# Antibody Fv replacements against a Xanthomonadales DUF4440 protein

The target was a DUF4440 domain-containing protein from Xanthomonadales. Its binding site spanned helix, strand and loop surfaces.

Target sequence: MTTRAEILELERAFWQAMVDQQPTKAAALLPEKASMVSMYGVHHFSPAEYVAMAEQGTARVTGFSFSDEEVFFPIDDVAILTYKVRQNFEVDGKPQEMICFDSTTWAKRDGKWLAAAHTETPAQQGKPA

Starting Fv: VH: QVQLQQSGPELVRPGASVKMSCKASGYNLAGIYIHWVKQRPGQALEWIGMIFPFFEEATLNQKFRGKATLNVDKSSNTAYMQLSSLTSEDSAVYYCARWVLALDYWGQGTTLTVSS VL: DIQMTQSPASLSASVGETVTITCRASENIGNFLTWYQQKQGKSPQLLVYNANNLAEGVPSRFSGSGSGTQFSLKINSLQPEDFGGYFCQHFENASSTFGGGTKLEVK

Predicted starting complex, target first:
């Protein structure tokens, strides 16, 4: 039986792989078709496309902190995680910070949990953290 | 140093099409959105749309759907915009700019004059 | 569609004065408001992003403030190079809107 804590560890493993600049490790948690929905729109990609994009980008995640985490299992093999994230990242060597509301749909296939869909919405607040 | 170099001025007749370029240097275009902006003389900036170069996925302001087409050539690190069915209302300066939390680097602009 | 109303449209001031330009959003946009400077005949340049973060290389006499629907750009002790155009911008949900602009002219 998969628990809330196990889903949270998988999410943290993905974010930690981004911080560690190990995109292949993050991509190992993706199905052949994954999606990202954000203020920039909708993107679909494979693990290989994720790695190529991560290796070509000038932005990288340098830290993260979750809060308000909730996990729901609408069926045994599907977990929906929602949370608030304070993310730190770097563009052109310059540190930036953003607070977002995120969700990830984790789906189990052949005994393995995969991050099928991710949404990220910037938090609307009076000043950035 | 990051730079966006745009193609030179265009003088065209109504009904024609034009394609203008925006060449990036000092960074890899593929991972950062390019936005396109219109400015008629003495007027405010008007957002045309954006493209994510890696996936070549464009999002347009509804006003410019059917008017503007956004493309990239990743091998030459260059973004393109084509404007079709030109009228005098399309006479403007057109900017490209990259988006990192804001439009932090802008091209110098391409002046389009549509004249009969 | 979110409307960005910028005021004043035109402002005359002298070197050394302090001025404030405002931008109003038709609905709550949090802190997703950006300020640009555009000198005559030139492309825009980033001044402030996310309402109150100064871009690299921007003099400290510039400051941004506000959240929700009301935003301000303040310029302390105007310098000759500060005269020109100023625009606000909102970007959210794969869409962008610019304010109508403010022309800052020497008195």
């Amino acid at each position: 039986m998969t628990t809330r804590a196990e889903i949270l560890e998988l999410e943290r493993a993905f974010w930690q792989a981004m911080v560690d600049q190990q995109p292949t490790k993050a991509a190992a948690l993706l199905p052949e078709k994954a999606s990202m929905v954000s203020m920039y729109g909708v993107h679909h990609f494979s693990p290989a496309e994720y790695v190529a994009m991560a290796e070509q980008g000038t932005a990288r995640v340098t830290g993260f902190s979750f809060s308000d985490e909730e996990v729901f299992f609408p069926i045994d093999d599907v977990a929906i995680l929602t949370y608030k994230v304070r993310q730190n990242f770097e563009v052109d060597g310059k540190p930036q910070e953003m607070i977002c509301f995120d969700s990830t749909t984790w789906a189990k296939r052949d005994g393995k949990w995969l991050a099928a869909a991710h949404t990220e919405t910037p938090a609307q607040q009076g000043k950035p953290a | 140093q990051v730079q966006l170099q745009q193609s030179g001025p265009e003088l065209v007749r109504p009904g024609a099409s034009v394609k203008m370029s925006c060449k990036a240097s000092g960074y890899n275009l593929a991972g950062i959105y390019i936005h396109w902006v219109k400015q008629r003389p003495g007027q405010a900036l008007e957002w045309i749309g954006m493209i994510f170069p890696f996936f070549e996925e464009a999002t347009l302001n509804q006003k410019f759907r059917g008017k503007a087409t956004l493309n990239v050539d990743k091998s030459s690190n260059t973004a393109y915009m084509q404007l079709s069915s030109l009228t005098s209302e399309d006479s403007a300066v057109y900017y490209c700019a990259r988006w990192v939390l804001a439009l932090d680097y802008w091209g110098q602009g391409t002046t389009l004059t549509v004249s009969s | 569609d979110i409307q960005m109303t910028q005021s004043p449209a035109s402002l005359s001031a002298s070197v050394g004065e302090t001025v404030t330009i405002t931008c109003r959003a038709s609905e709550n946009i949090g802190n997703f408001l950006t300020w640009y400077q555009q000198k005559q005949g030139k492309s825009p340049q980033l001044l402030v992003y996310n309402a109150n973060n100064l871009a690299e290389g921007v003099p400290s006499r510039f400051s941004g403030s506000g959240s929700g629907t009301q935003f301000s750009l303040k310029i302390n002790s105007l310098q000759p190079e500060d005269f020109g155009g100023y625009f606000c911008q909102h970007f959210e949900n794969a869409s962008s809107t610019f304010g109508g602009g403010t022309k800052l002219e020497v008195k």

All structures and binding outcomes here were computed, not measured. Binder residues are marked HC (heavy chain) or LC (light chain) and numbered sequentially along each chain; unmarked residues are the target's.

Initially, HC CDR-H2 covered the helix around M53, aromatics from both chains met loop residue Y40, and CDR-H3 reached F89, V91 and D92. LC CDR-L1 lay along the C-terminal tail beyond P122.

## Step 1: HC Y27D

Introduced into the starting design, HC Y27D produced a loss in predicted binding and was dropped. This CDR-H1 tyrosine had no stable target contact, and the variant could not be placed reliably, so contacts did not explain the loss.

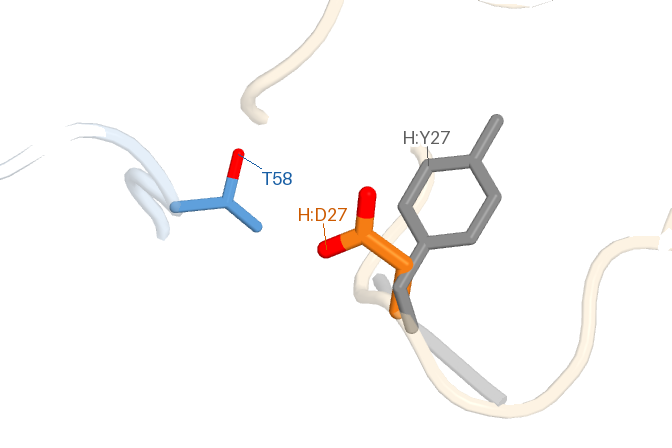
HC Y27D near T58, with the old side chain gray, the new one orange and target residues blue. Only one of the repeated predictions is pictured each time, with dashes for its possible hydrogen bonds; a bond that most other predictions lack is treated as absent in the text.

## Step 2: HC L101Y + LC F32N + LC N50F

With HC L101Y + LC F32N + LC N50F, the complex was predicted to form less readily, and the starting design stayed. HC L101 in CDR-H3 had rested against F89 and Q96, and LC F32 in CDR-L1 against P122 and Q124, while LC N50 in CDR-L2 had no consistent partner. Disrupted packing was a plausible cause, but the variant's binding geometry was too uncertain to tell.

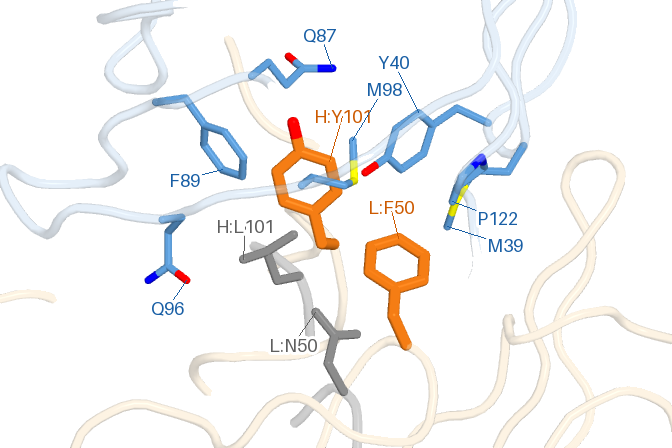
HC L101Y and LC N50F with target residues including Y40, F89, Q96 and P122.

## Step 3: HC Y33F + LC N52W + LC E56W

For HC Y33F + LC N52W + LC E56W, the prediction was favorable, giving a new running best. HC F33 in CDR-H1 still met Y40 but lacked the hydroxyl that had bonded to H43. In CDR-L2, LC W52 lay across Q125, G126 and K127, where asparagine had made no lasting contact. LC W56 kept the packing against K94 without glutamate's salt bridge. Covering the tail may have outweighed the lost polar bonds, though no replacement was tested alone.

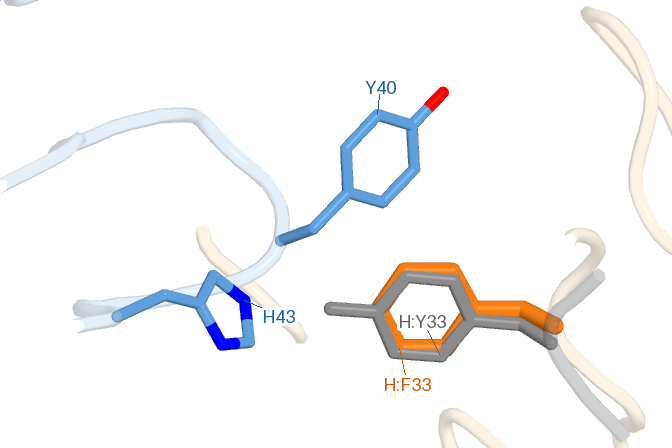
HC Y33F beside Y40 and H43.

## Step 4: HC I32L

Introduced into the running best, HC I32L produced a gain in predicted binding and was kept. The CDR-H1 isoleucine had only grazed T58 and V91, whereas leucine settled against T58. Moving the branch farther from the backbone probably improved the fit, even though HC N28 lost its hydrogen bond to the Q56 backbone.

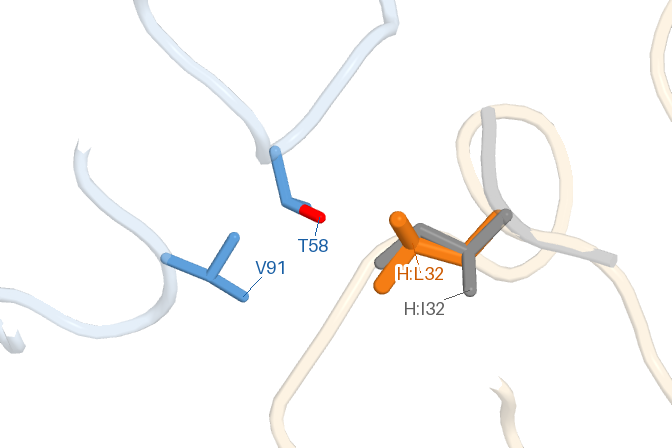
HC I32L beside T58 and V91.

## Step 5: LC Y49K

After LC Y49K, the complex was expected to form more readily, and the replacement was carried forward. This framework position hydrogen-bonded to Q96 both before and after. Packing against Q96 passed from HC L101 to HC V100, so the flexible lysine may have let CDR-H3 settle differently, although the contacts gave no clear cause.

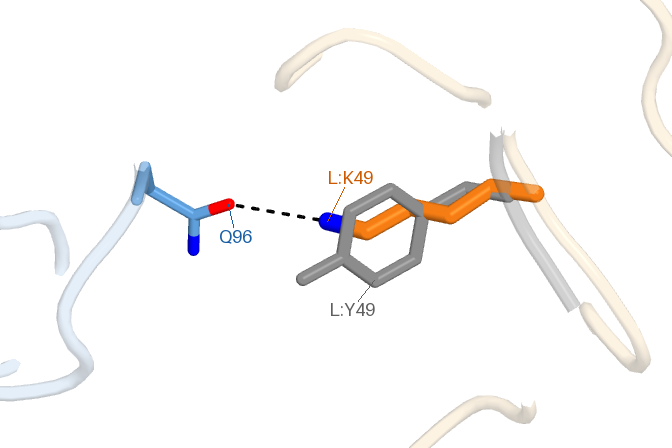
LC Y49K beside Q96.

## Step 6: HC G31S + HC F52V + LC F32W

HC G31S + HC F52V + LC F32W was computed to be strongly unfavorable and was discarded. HC S31 in CDR-H1 gained packing against G57 and T58 and hydrogen bonds to T58. However, HC V52 in CDR-H2 lost M53 and merely brushed H43, while LC W32 kept P122 but lost A123 and Q124. HC N28 and HC A30 also released Q56, and HC V100 released Q96. These losses apparently outweighed the new bonds, with each replacement's share unresolved.

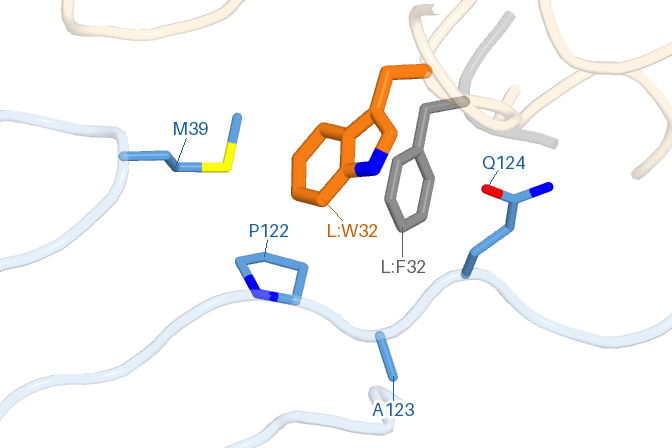
LC F32W among M39, P122, A123 and Q124.

## Step 7: HC Y27F

In the running best, HC Y27F produced a loss in modelled binding and was not kept. The tyrosine by now leaned on T58, while phenylalanine only skimmed T58 and D92. HC F54 gained contact with E49 and HC F55 with F45, without compensating. Since aspartate had also fared worse, this position may need both ring and hydroxyl.

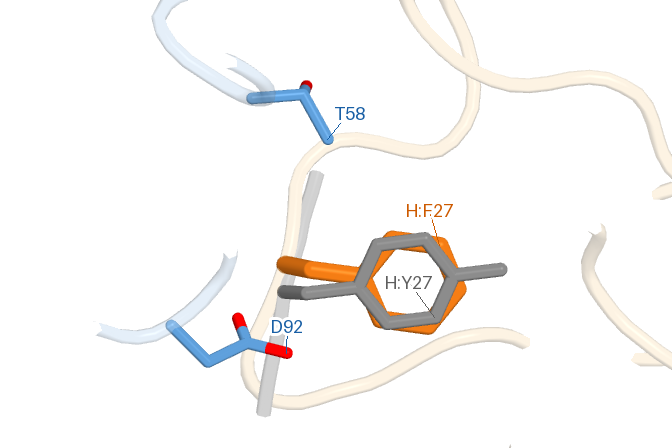
HC Y27F near T58 and D92.

## Step 8: LC F32Y

With LC F32Y, the complex was predicted to form about as readily, so phenylalanine stayed. Both rings covered P122, A123 and Q124. The added hydroxyl bonded to the A123 backbone, but LC N31 lost its bond to the Q125 backbone, possibly an even trade.

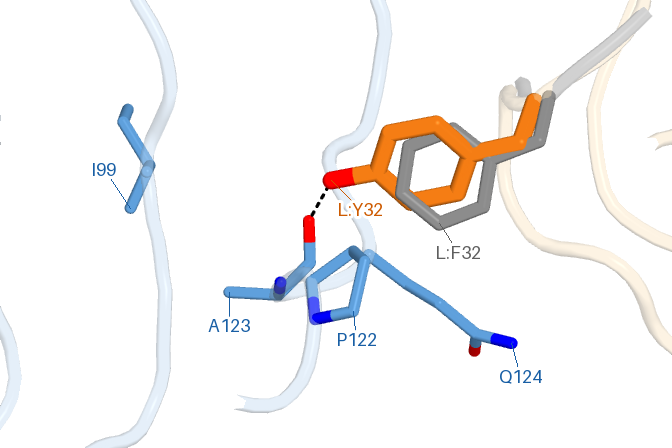
LC F32Y among I99, P122, A123 and Q124.

## Step 9: LC G30L

For LC G30L, the computed effect was favorable, and it joined the running best. Like glycine, this CDR-L1 leucine made only glancing contact with the tail, but its neighbors shifted. LC N31 gained Q124, LC N50 gained Q125, LC F32 exchanged Q124 for Q125, and LC W52 lost P128. The benefit may have been indirect, from restricting a flexible loop.

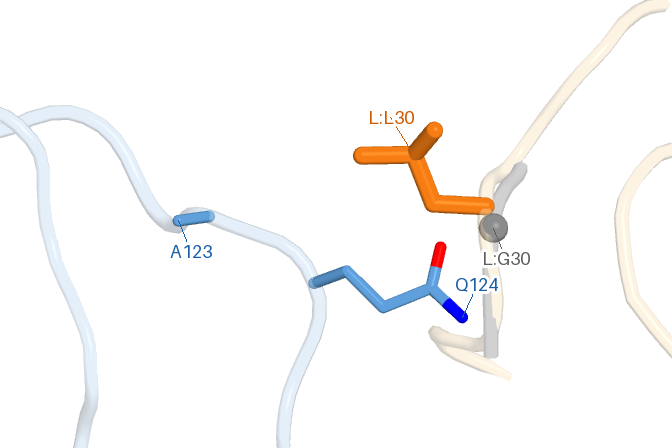
LC G30L near A123 and Q124.

## Step 10: LC N31S + LC N50G + LC F91Y

Introduced together, LC N31S + LC N50G + LC F91Y produced a large loss in predicted binding and were dropped. LC S31 gave up close packing against Q124 and Q125 and the bond to the Q125 backbone. LC G50 and LC F32 both lost Q125. In CDR-L3, LC Y91 retained M39 and Y40 and added a bond to the M39 backbone, while LC A94 lost Y40. A looser hold around Q125 was a likely cause, though it was not isolated.

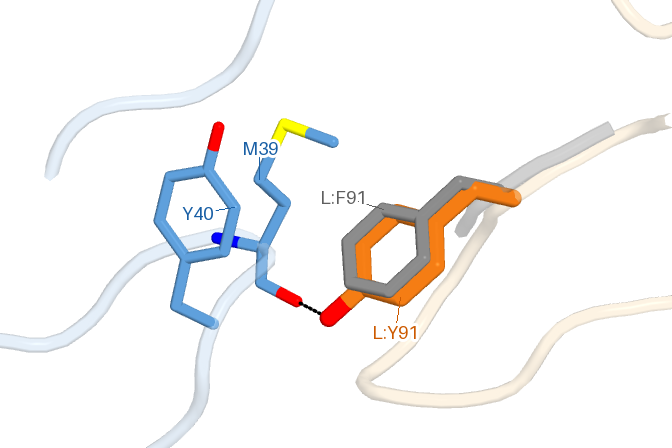
LC F91Y beside M39 and Y40.

## Step 11: HC A30V + HC W99M + LC L30F

After HC A30V + HC W99M + LC L30F, the complex was expected to form far less readily, and the running best stood. HC V30 in CDR-H1 still met Q56. HC M99 in CDR-H3 touched Y40 but could not replace the hydrogen bond from tryptophan's ring NH. LC F30 gained Q124 and LC W52 gained Q125, while LC N31 lost its hold on Q125 and HC N28 its bond to Q56. The missing hydrogen bonds may have mattered, but no single replacement could be blamed.

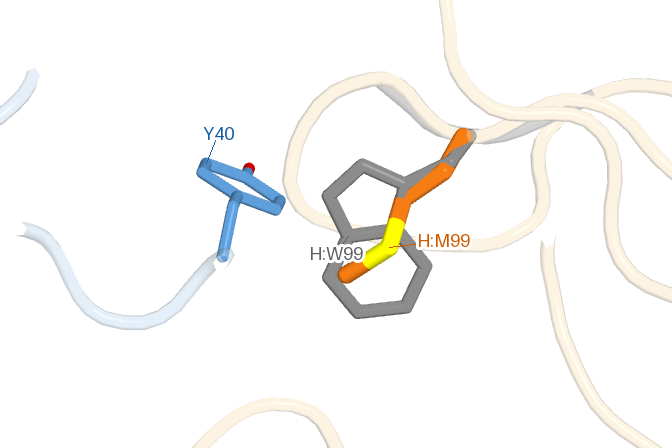
HC W99M beside Y40.

## Step 12: HC F52S

HC F52S was unfavorable in the prediction and was set aside. Phenylalanine had pressed against M53, whereas serine found no stable partner. HC N28 also lost Q56, HC F55 lost E49, and LC F32 lost Q125. Valine had likewise lost M53 in step 6, suggesting that reaching this methionine took a large nonpolar side chain.

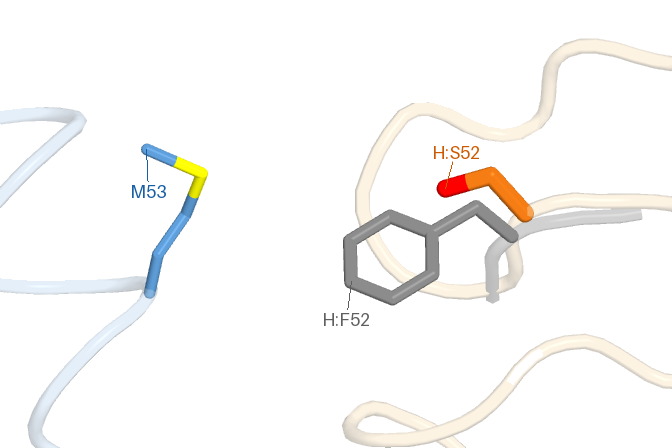
HC F52S near M53.

## Step 13: HC R98H

Placed in the running best, HC R98H produced a large loss in computed binding and was rejected. The CDR-H3 arginine had formed a salt bridge with D92. Histidine, shorter and mostly neutral, probably could not sustain it, although no dependable model of this complex emerged.

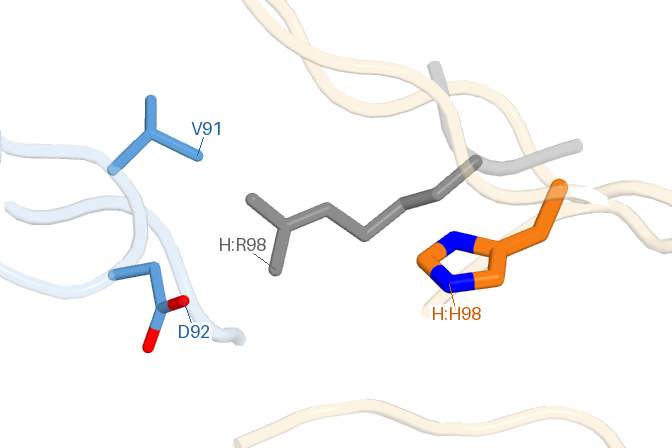
HC R98H near V91 and D92.

## Step 14: HC A30G

With HC A30G, the complex was predicted to form about as readily, and alanine was retained. Removing the methyl group left only a light touch on Q56, suggesting that this packing contributed little.

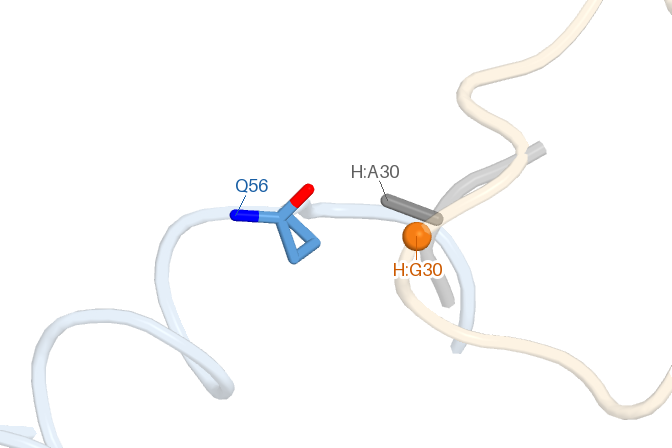
HC A30G beside Q56.

## Step 15: HC F33A

For HC F33A, the prediction was unfavorable, and phenylalanine remained. Alanine no longer reached Y40. HC F52 also moved from M53 to H43, HC F55 lost E49, and LC F32 lost Q125. Tyrosine and phenylalanine had both met Y40, so a ring here probably supplied useful packing.

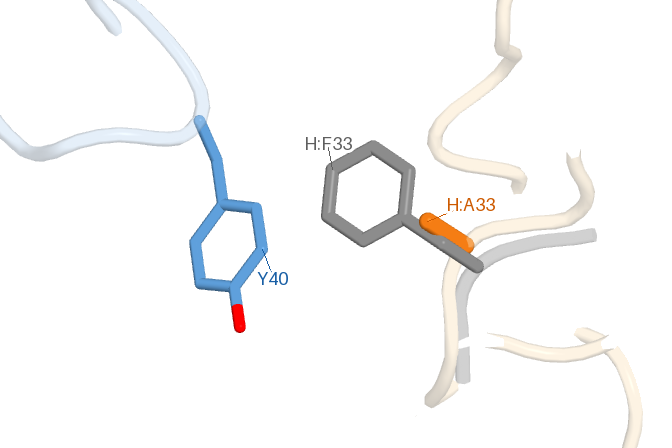
HC F33A near Y40.

## Final design

The overall best came from step 9 and carried HC I32L + HC Y33F + LC G30L + LC Y49K + LC N52W + LC E56W. It was predicted to bind far better than the start, with a confidently modelled interface.

Final Fv: VH: QVQLQQSGPELVRPGASVKMSCKASGYNLAGLFIHWVKQRPGQALEWIGMIFPFFEEATLNQKFRGKATLNVDKSSNTAYMQLSSLTSEDSAVYYCARWVLALDYWGQGTTLTVSS VL: DIQMTQSPASLSASVGETVTITCRASENILNFLTWYQQKQGKSPQLLVKNAWNLAWGVPSRFSGSGSGTQFSLKINSLQPEDFGGYFCQHFENASSTFGGGTKLEVK

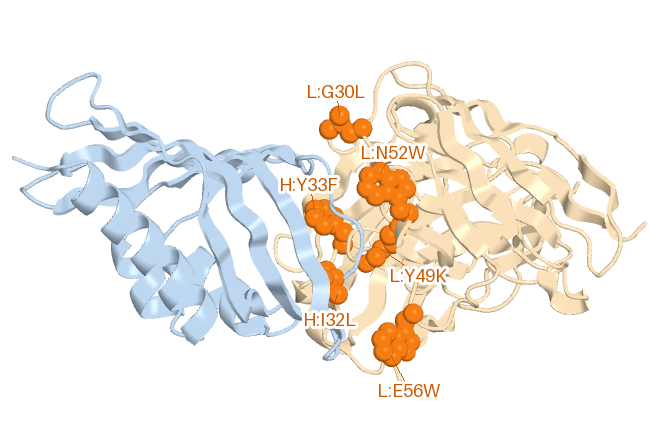
The final complex, with the target pale blue, the binder pale orange and side chains that differ from the start as orange spheres.

## What the target wanted

The predictions favored arginine at HC 98 opposite D92, a large nonpolar ring at HC 52 against M53, and aromatics around Y40: HC F33, the hydrogen-bonding HC W99 and LC F91, the last two tested only in combinations. HC F54 and HC F55 also covered the helix but were never varied. Near T58, tyrosine was preferred at HC 27 and leucine at HC 32, and near Q96, lysine at LC 49.

Along the tail, the favored design combined leucine at LC 30, asparagines at LC 31 and LC 50, and aromatics at LC 32 and LC 52. The predictions argued against shrinking HC F33 or HC F52, giving up the D92 salt bridge, or trading established packing for extra hydrogen bonds.